Sequence changes in a minibinder for a Pedobacter cupin domain protein

The target was a cupin domain-containing protein from Pedobacter.

Target sequence: MTKQIKQNCGIHFKLTILTSLLLISINSIAQDKIIRKELLTADIGSRVIKKVDVKEIKFRPGQQTGLHRHPCPVISYIVSGAVLFQVEGDTLKTLKAGDVAFEPADKRIIRFDNASKTKPLVFIPYYLINNEKVLIEMLPLKPKE

Starting binder sequence: QLTEEEEKKKLKKQMEQLLKEFKEMIKKFKKSGDSGEDIKSLKGYYNFLEDLYQNNDTEQFKANKERFKKYLKEMKEKRAQ

All structures and binding effects described here were predicted by computation, and none was measured.

Round 1. The mutation Y45M replaced an aromatic ring in the binder's second helix with a flexible thioether. The starting design had no reliable placement on the target, so Tyr45 had no known partners. The change was predicted to weaken binding. The variant could not be placed either, leaving no contacts to explain the result.

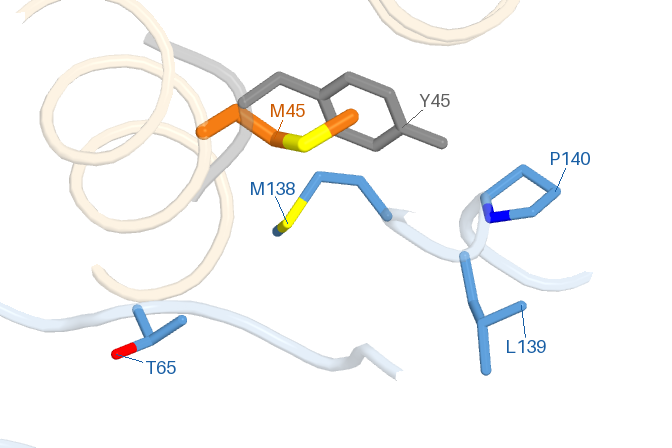
Y45M beside target Met138, Leu139 and Pro140, with the old side chain gray, the new one orange and target residues blue. Each close-up shows one of several predicted models, with close polar atoms joined by dashes; the description keeps to bonds found in a majority of the models.

Round 2. N47E put a negative charge on the same helix, where the partners of Asn47 were likewise unknown. The predicted effect was negative. The binding mode remained unresolved and offered no explanation, and the starting design stayed the incumbent.

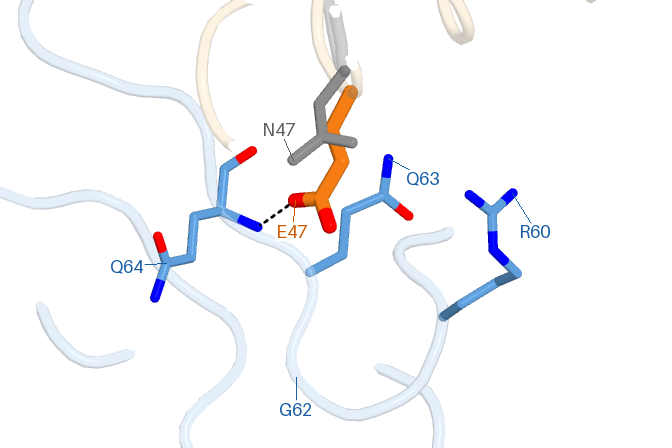
N47E with target Arg60, Gln63 and Gln64.

Round 3. Y45W exchanged the still unplaced Tyr45 for a larger aromatic residue. This was predicted to strengthen binding, and the variant became the incumbent. A defined complex emerged, with Trp45 lying against target Met138, Leu139 and Pro140 and hydrogen bonding to the Leu139 backbone. The broad, rigid indole probably covered this nonpolar stretch better than tyrosine or methionine could.

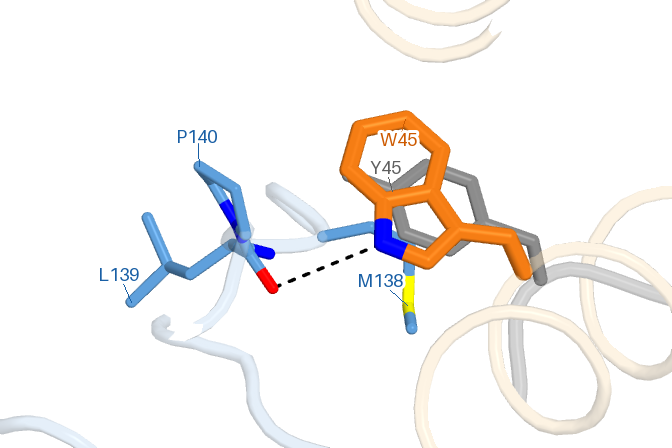
Y45W with target Met138, Leu139 and Pro140.

Round 4. D51Y, Q60N and R67Y were introduced together. Binder Asp51 had no persistent partner. On the third helix, Gln60 hydrogen bonded to the backbone of target Lys133 and Leu135 and rested against Leu135, while Arg67 lay along target Glu137 in a salt bridge. The set was predicted to weaken binding greatly. No dependable complex remained, perhaps because asparagine fell short of the backbone and tyrosine could not supply the positive charge.

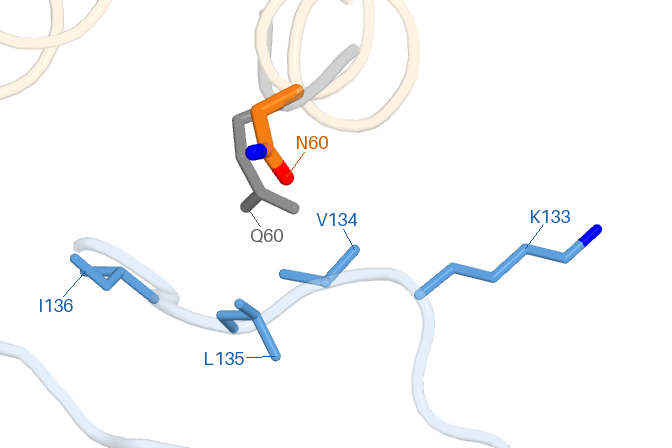
Q60N with target Lys133 through Ile136, the variant superimposed on the earlier design's pose.

Round 5. G44M, W45Y and Q60I came next. Binder Gly44 grazed target Thr65, Gly66 and Met138, Trp45 covered Met138 through Pro140, and Gln60 held the target backbone. The predicted effect was strongly negative, and the binder lost its defined position. Reversing the gain of round 3 probably contributed, but methionine may also have crowded the interface, and isoleucine has no hydrogen-bonding side chain.

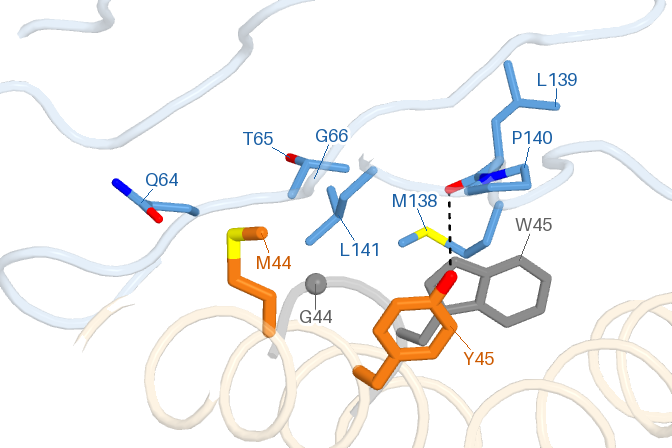
G44M and W45Y with target Gln64 through Gly66 and Met138 through Leu141.

Round 6. D38R and S41R altered two second-helix residues beside target Leu141, which Asp38 brushed and Ser41 contacted more fully. The pair was predicted to weaken binding sharply. The variant had no credible placement. Two long, charged side chains may have suited this nonpolar spot poorly, though their effects were not separated.

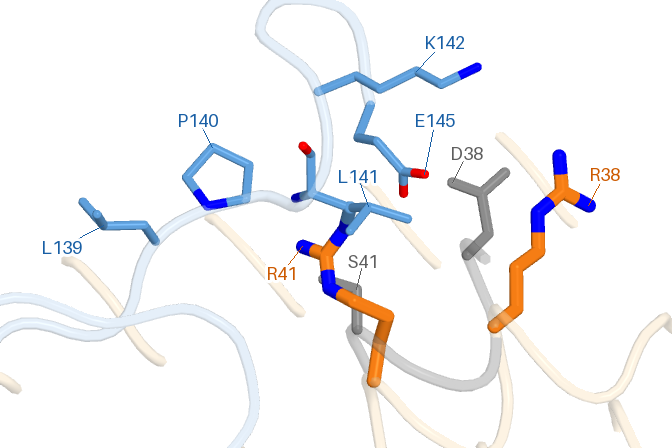
S41R and D38R with target Leu141, Lys142 and Glu145.

Round 7. Q60R was tested alone, replacing the binder amide that bonded to the backbone of target Lys133 and Leu135. A large negative effect was predicted, and the complex was no longer well defined. Glutamine both donates and accepts hydrogen bonds, whereas the longer arginine only donates. A need for that amide at that reach would also fit the asparagine and isoleucine variants.

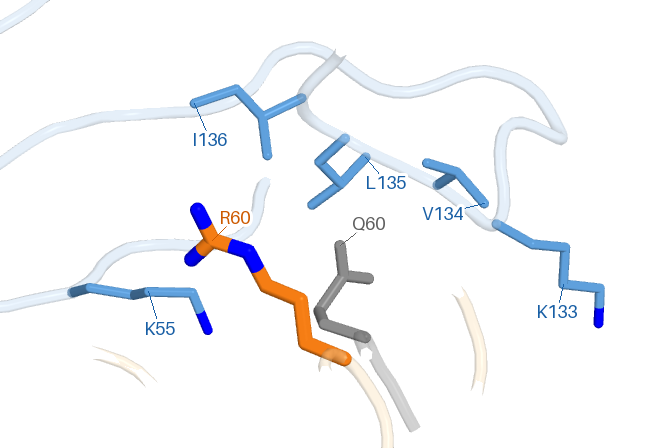
Q60R with target Lys55, Lys133 and Leu135.

Round 8. D51A removed a binder carboxylate with no lasting partner, and N64Q lengthened a third-helix residue that skimmed target Val134 and Ile136. Together they were predicted to weaken binding. Binder Gln64 met Val134 and bonded to the Ile136 backbone, while binder Asn47, Glu50 and Asp57 gained contacts with target Gln64, Gln63 and Lys55, respectively. Binder Lys40 also escaped the like charge of target Arg111. However, Ser41 left Leu141 and Trp45 lost its bond to Leu139, suggesting a shift that cost more than it gained.

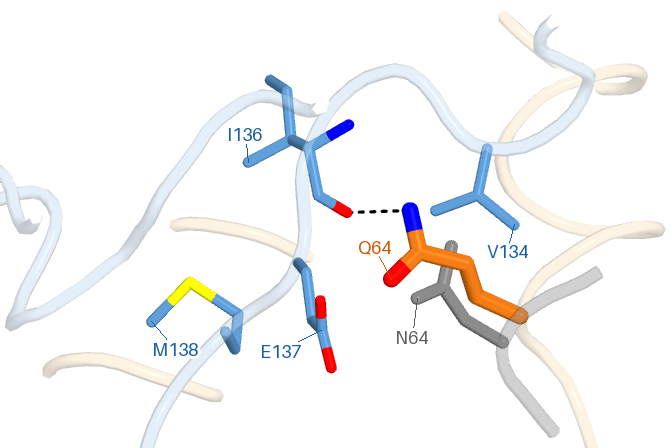
N64Q with target Val134, Ile136 and Glu137.

Round 9. E4P changed a first-helix residue with no steady partner, and A63L enlarged a third-helix residue that just reached target Lys133 and Val134. The predicted effect was positive, and both mutations entered the incumbent. Leu63 nestled against those two residues, although binder Gln60 no longer rested on Leu135. Better nonpolar contact with the valine and the lysine's hydrocarbon stem was a plausible cause, but a contribution from Pro4 could not be excluded.

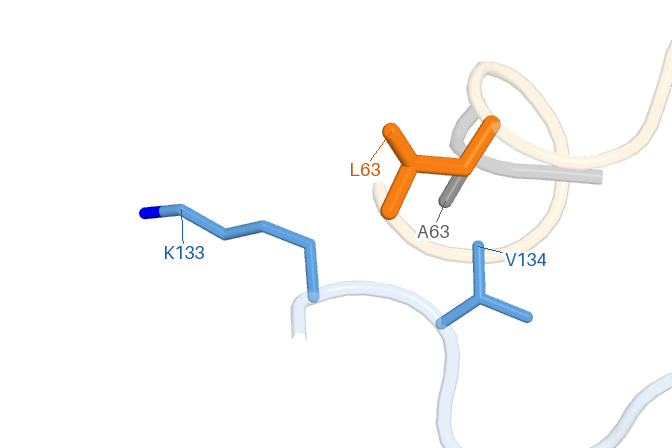
A63L with target Lys133 and Val134.

Round 10. E50S and R67Y replaced charged binder residues that formed salt bridges, Glu50 with target Arg60 and Arg67 with target Glu137. They were predicted to weaken binding severely. No trustworthy arrangement was found. Neutral side chains could not preserve these charge pairs, which probably helped orient the second and third helices.

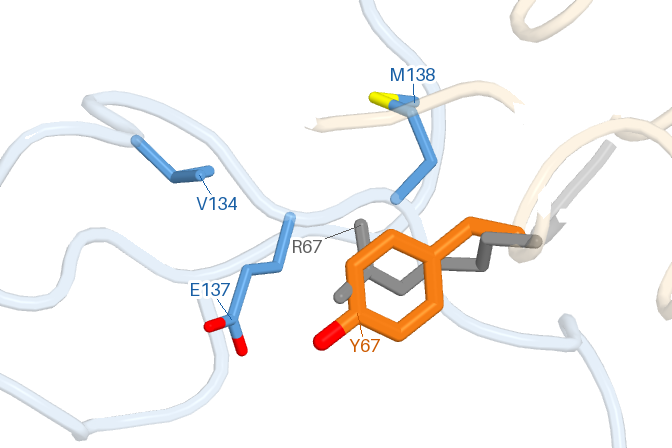
R67Y with target Val134, Glu137 and Met138.

Round 11. K40Y, S41Q and L72F were combined. Binder Lys40 lay against target Gln64, close to the like charge of Arg111; Ser41 touched Leu141; and Leu72 had no consistent target contact. The trio was predicted to strengthen binding and was carried forward. Tyr40 spread across target Gln64, Gly66, Arg111 and Asp113 and hydrogen bonded to Asp113. Gln41 reached target Gly66, Leu67 and Leu141 and bonded to the backbone of Leu67 and Leu139, while Phe72 found no partner. Relief of repulsion and added hydrogen bonding probably helped, though no mutation was tested singly.

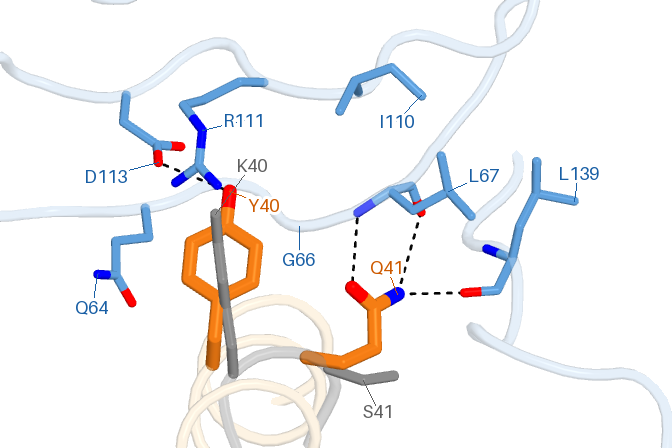
K40Y and S41Q with target Gln64, Gly66, Leu67, Arg111, Asp113 and Leu139.

Round 12. N64K placed a long cation where binder Asn64 lightly touched target Val134 and Ile136. This single mutation was predicted to weaken binding greatly. The binder no longer settled into a clear position. Together with the glutamine variant of round 8, this suggested limited room for a longer side chain, despite the modest contact that asparagine made.

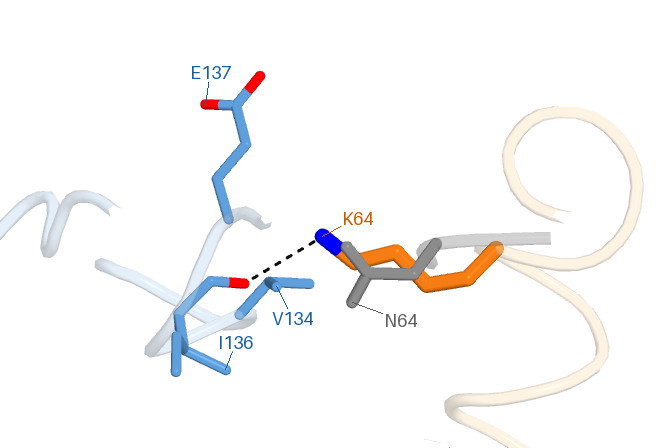
N64K with target Val134, Ile136 and Glu137.

Round 13. K43Y and N47G both fell in the second helix. Binder Lys43 grazed target Gln64, while Asn47 hydrogen bonded to target Arg60 and the Gln64 backbone. The predicted effect was large and negative. Tyr43 still only grazed Gln64, and Gly47 merely brushed Gln63. Binder Gln60 regained contact with Leu135, but Gln41 and Trp45 lost their bonds to Leu139, and Tyr71 left Pro140. Removing the amide and putting a flexible glycine in the helix may have loosened the wider interface.

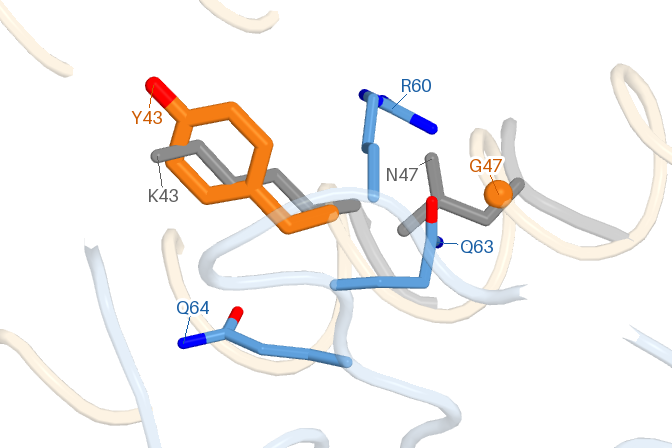
N47G and K43Y with target Arg60, Gln63 and Gln64.

Round 14. E77D shortened an acidic third-helix residue that had no regular contact with the target. Predicted binding was essentially unchanged, and the incumbent stood. Asp77 also lacked a partner, as might be expected for a conservative change outside the main interface.

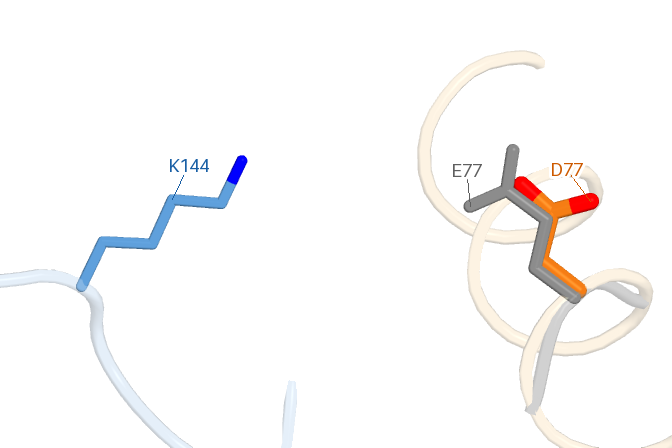
E77D with target Lys144.

Round 15. G44K added a side chain where binder Gly44 skimmed target Gln64, Thr65, Gly66 and Met138, and Y71F removed the hydroxyl from a ring resting on target Pro140. The combination was predicted to weaken binding drastically, and no convincing complex formed. Phenylalanine retained the ring, so crowding by lysine seemed the likelier cause. That would agree with the methionine variant of round 5, although position 44 was never changed alone.

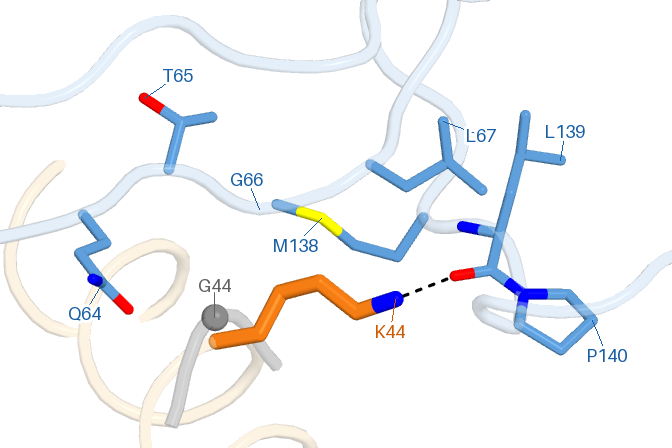
G44K with target Gln64 through Leu67 and Met138.

Round 16. E50Y, Q60N and L63R altered the binder's salt bridge to target Arg60, its bonds to the Lys133 and Leu135 backbone, and its contact with Lys133 and Val134, respectively. A strongly negative effect was predicted. The variant's placement was uncertain. Loss of the charge pair, a shortened amide and a new cation beside Lys133 could each have contributed.

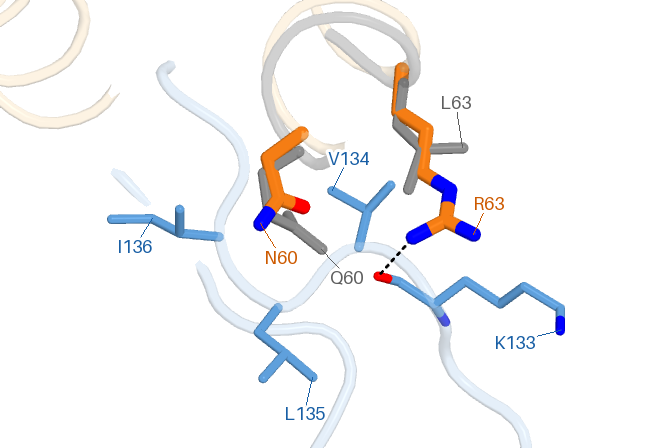
L63R and Q60N with target Lys133 through Ile136.

Round 17. F48H changed a second-helix ring lying on target Ile136 and Met138, and E74M replaced a third-helix carboxylate at the fringe of target Pro140 and Lys144. The pair was predicted to strengthen binding and joined the incumbent. His48 kept the same partners, while Met74 settled against Pro140, as did Trp45. Binder Gln41 gave up its close fit against Gly66 and Leu67 and its bond to Leu139. Fuller nonpolar cover of the proline may have explained the gain, but the two mutations were not separated.

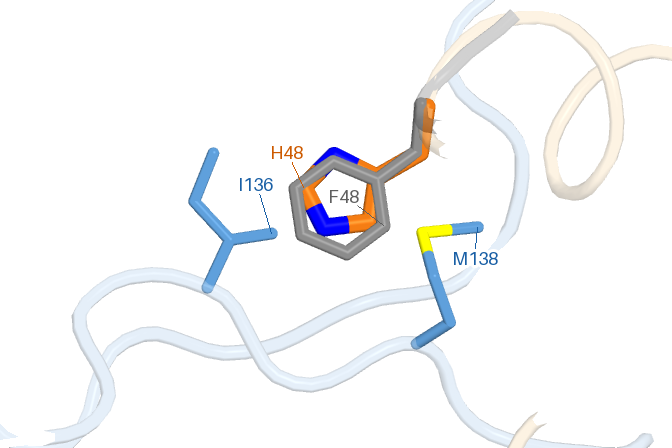
F48H with target Ile136 and Met138.

Round 18. N47L, N64W and Y71W introduced larger, less polar residues. Binder Asn47 had bonded to target Arg60 and the Gln64 backbone, binder Asn64 had skimmed Val134 and Ile136, and Tyr71 had rested on Pro140. The predicted effect was strongly negative, with no reliable binding mode. Leucine could not keep the hydrogen bonds, and either tryptophan may have been too bulky.

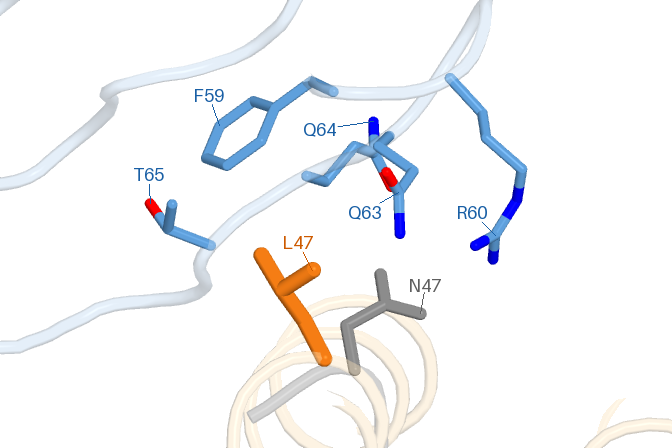
N47L with target Arg60, Gln63 and Gln64.

The best design was the incumbent from round 17, carrying E4P, K40Y, S41Q, Y45W, F48H, A63L, L72F and E74M. It was predicted to bind far more strongly than the starting design, through a confidently modelled interface.

Final binder sequence: QLTPEEEKKKLKKQMEQLLKEFKEMIKKFKKSGDSGEDIYQLKGWYNHLEDLYQNNDTEQFKLNKERFKKYFKMMKEKRAQ

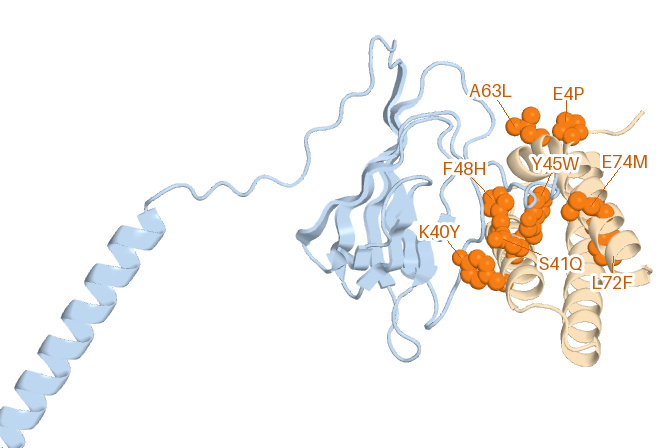
The final complex, with the target pale blue, the binder pale orange and side chains that differ from the start as orange spheres.

The predictions favored a binder whose second and third helices covered the target loop from Lys133 to Leu141 with rings and nonpolar side chains. Binder Trp45, on Met138 through Pro140, was the only gain traced to a single mutation. Around it, Tyr71 and Met74 covered Pro140, His48 lay on Ile136 and Met138, Leu63 met Lys133 and Val134, and Glu37 and Gln41 contacted Leu141.

The favored polar residues matched their partners in reach and charge. Binder Gln60 bonded to the backbone of target Lys133 and Leu135, Gln41 to that of Leu67, and Asn47 to Arg60 and the Gln64 backbone. Tyr40 offered a neutral ring and a hydroxyl to target Arg111 and Asp113. An acid at binder position 50 paired with Arg60, and a base at position 67 with Glu137.

The predictions most clearly disfavored arginine at binder position 60, lysine at 64 and methionine at 45. Combined mutations also argued, less directly, against adding bulk at Gly44, placing arginines beside target Leu141, removing the Asn47 amide or breaking the salt bridges.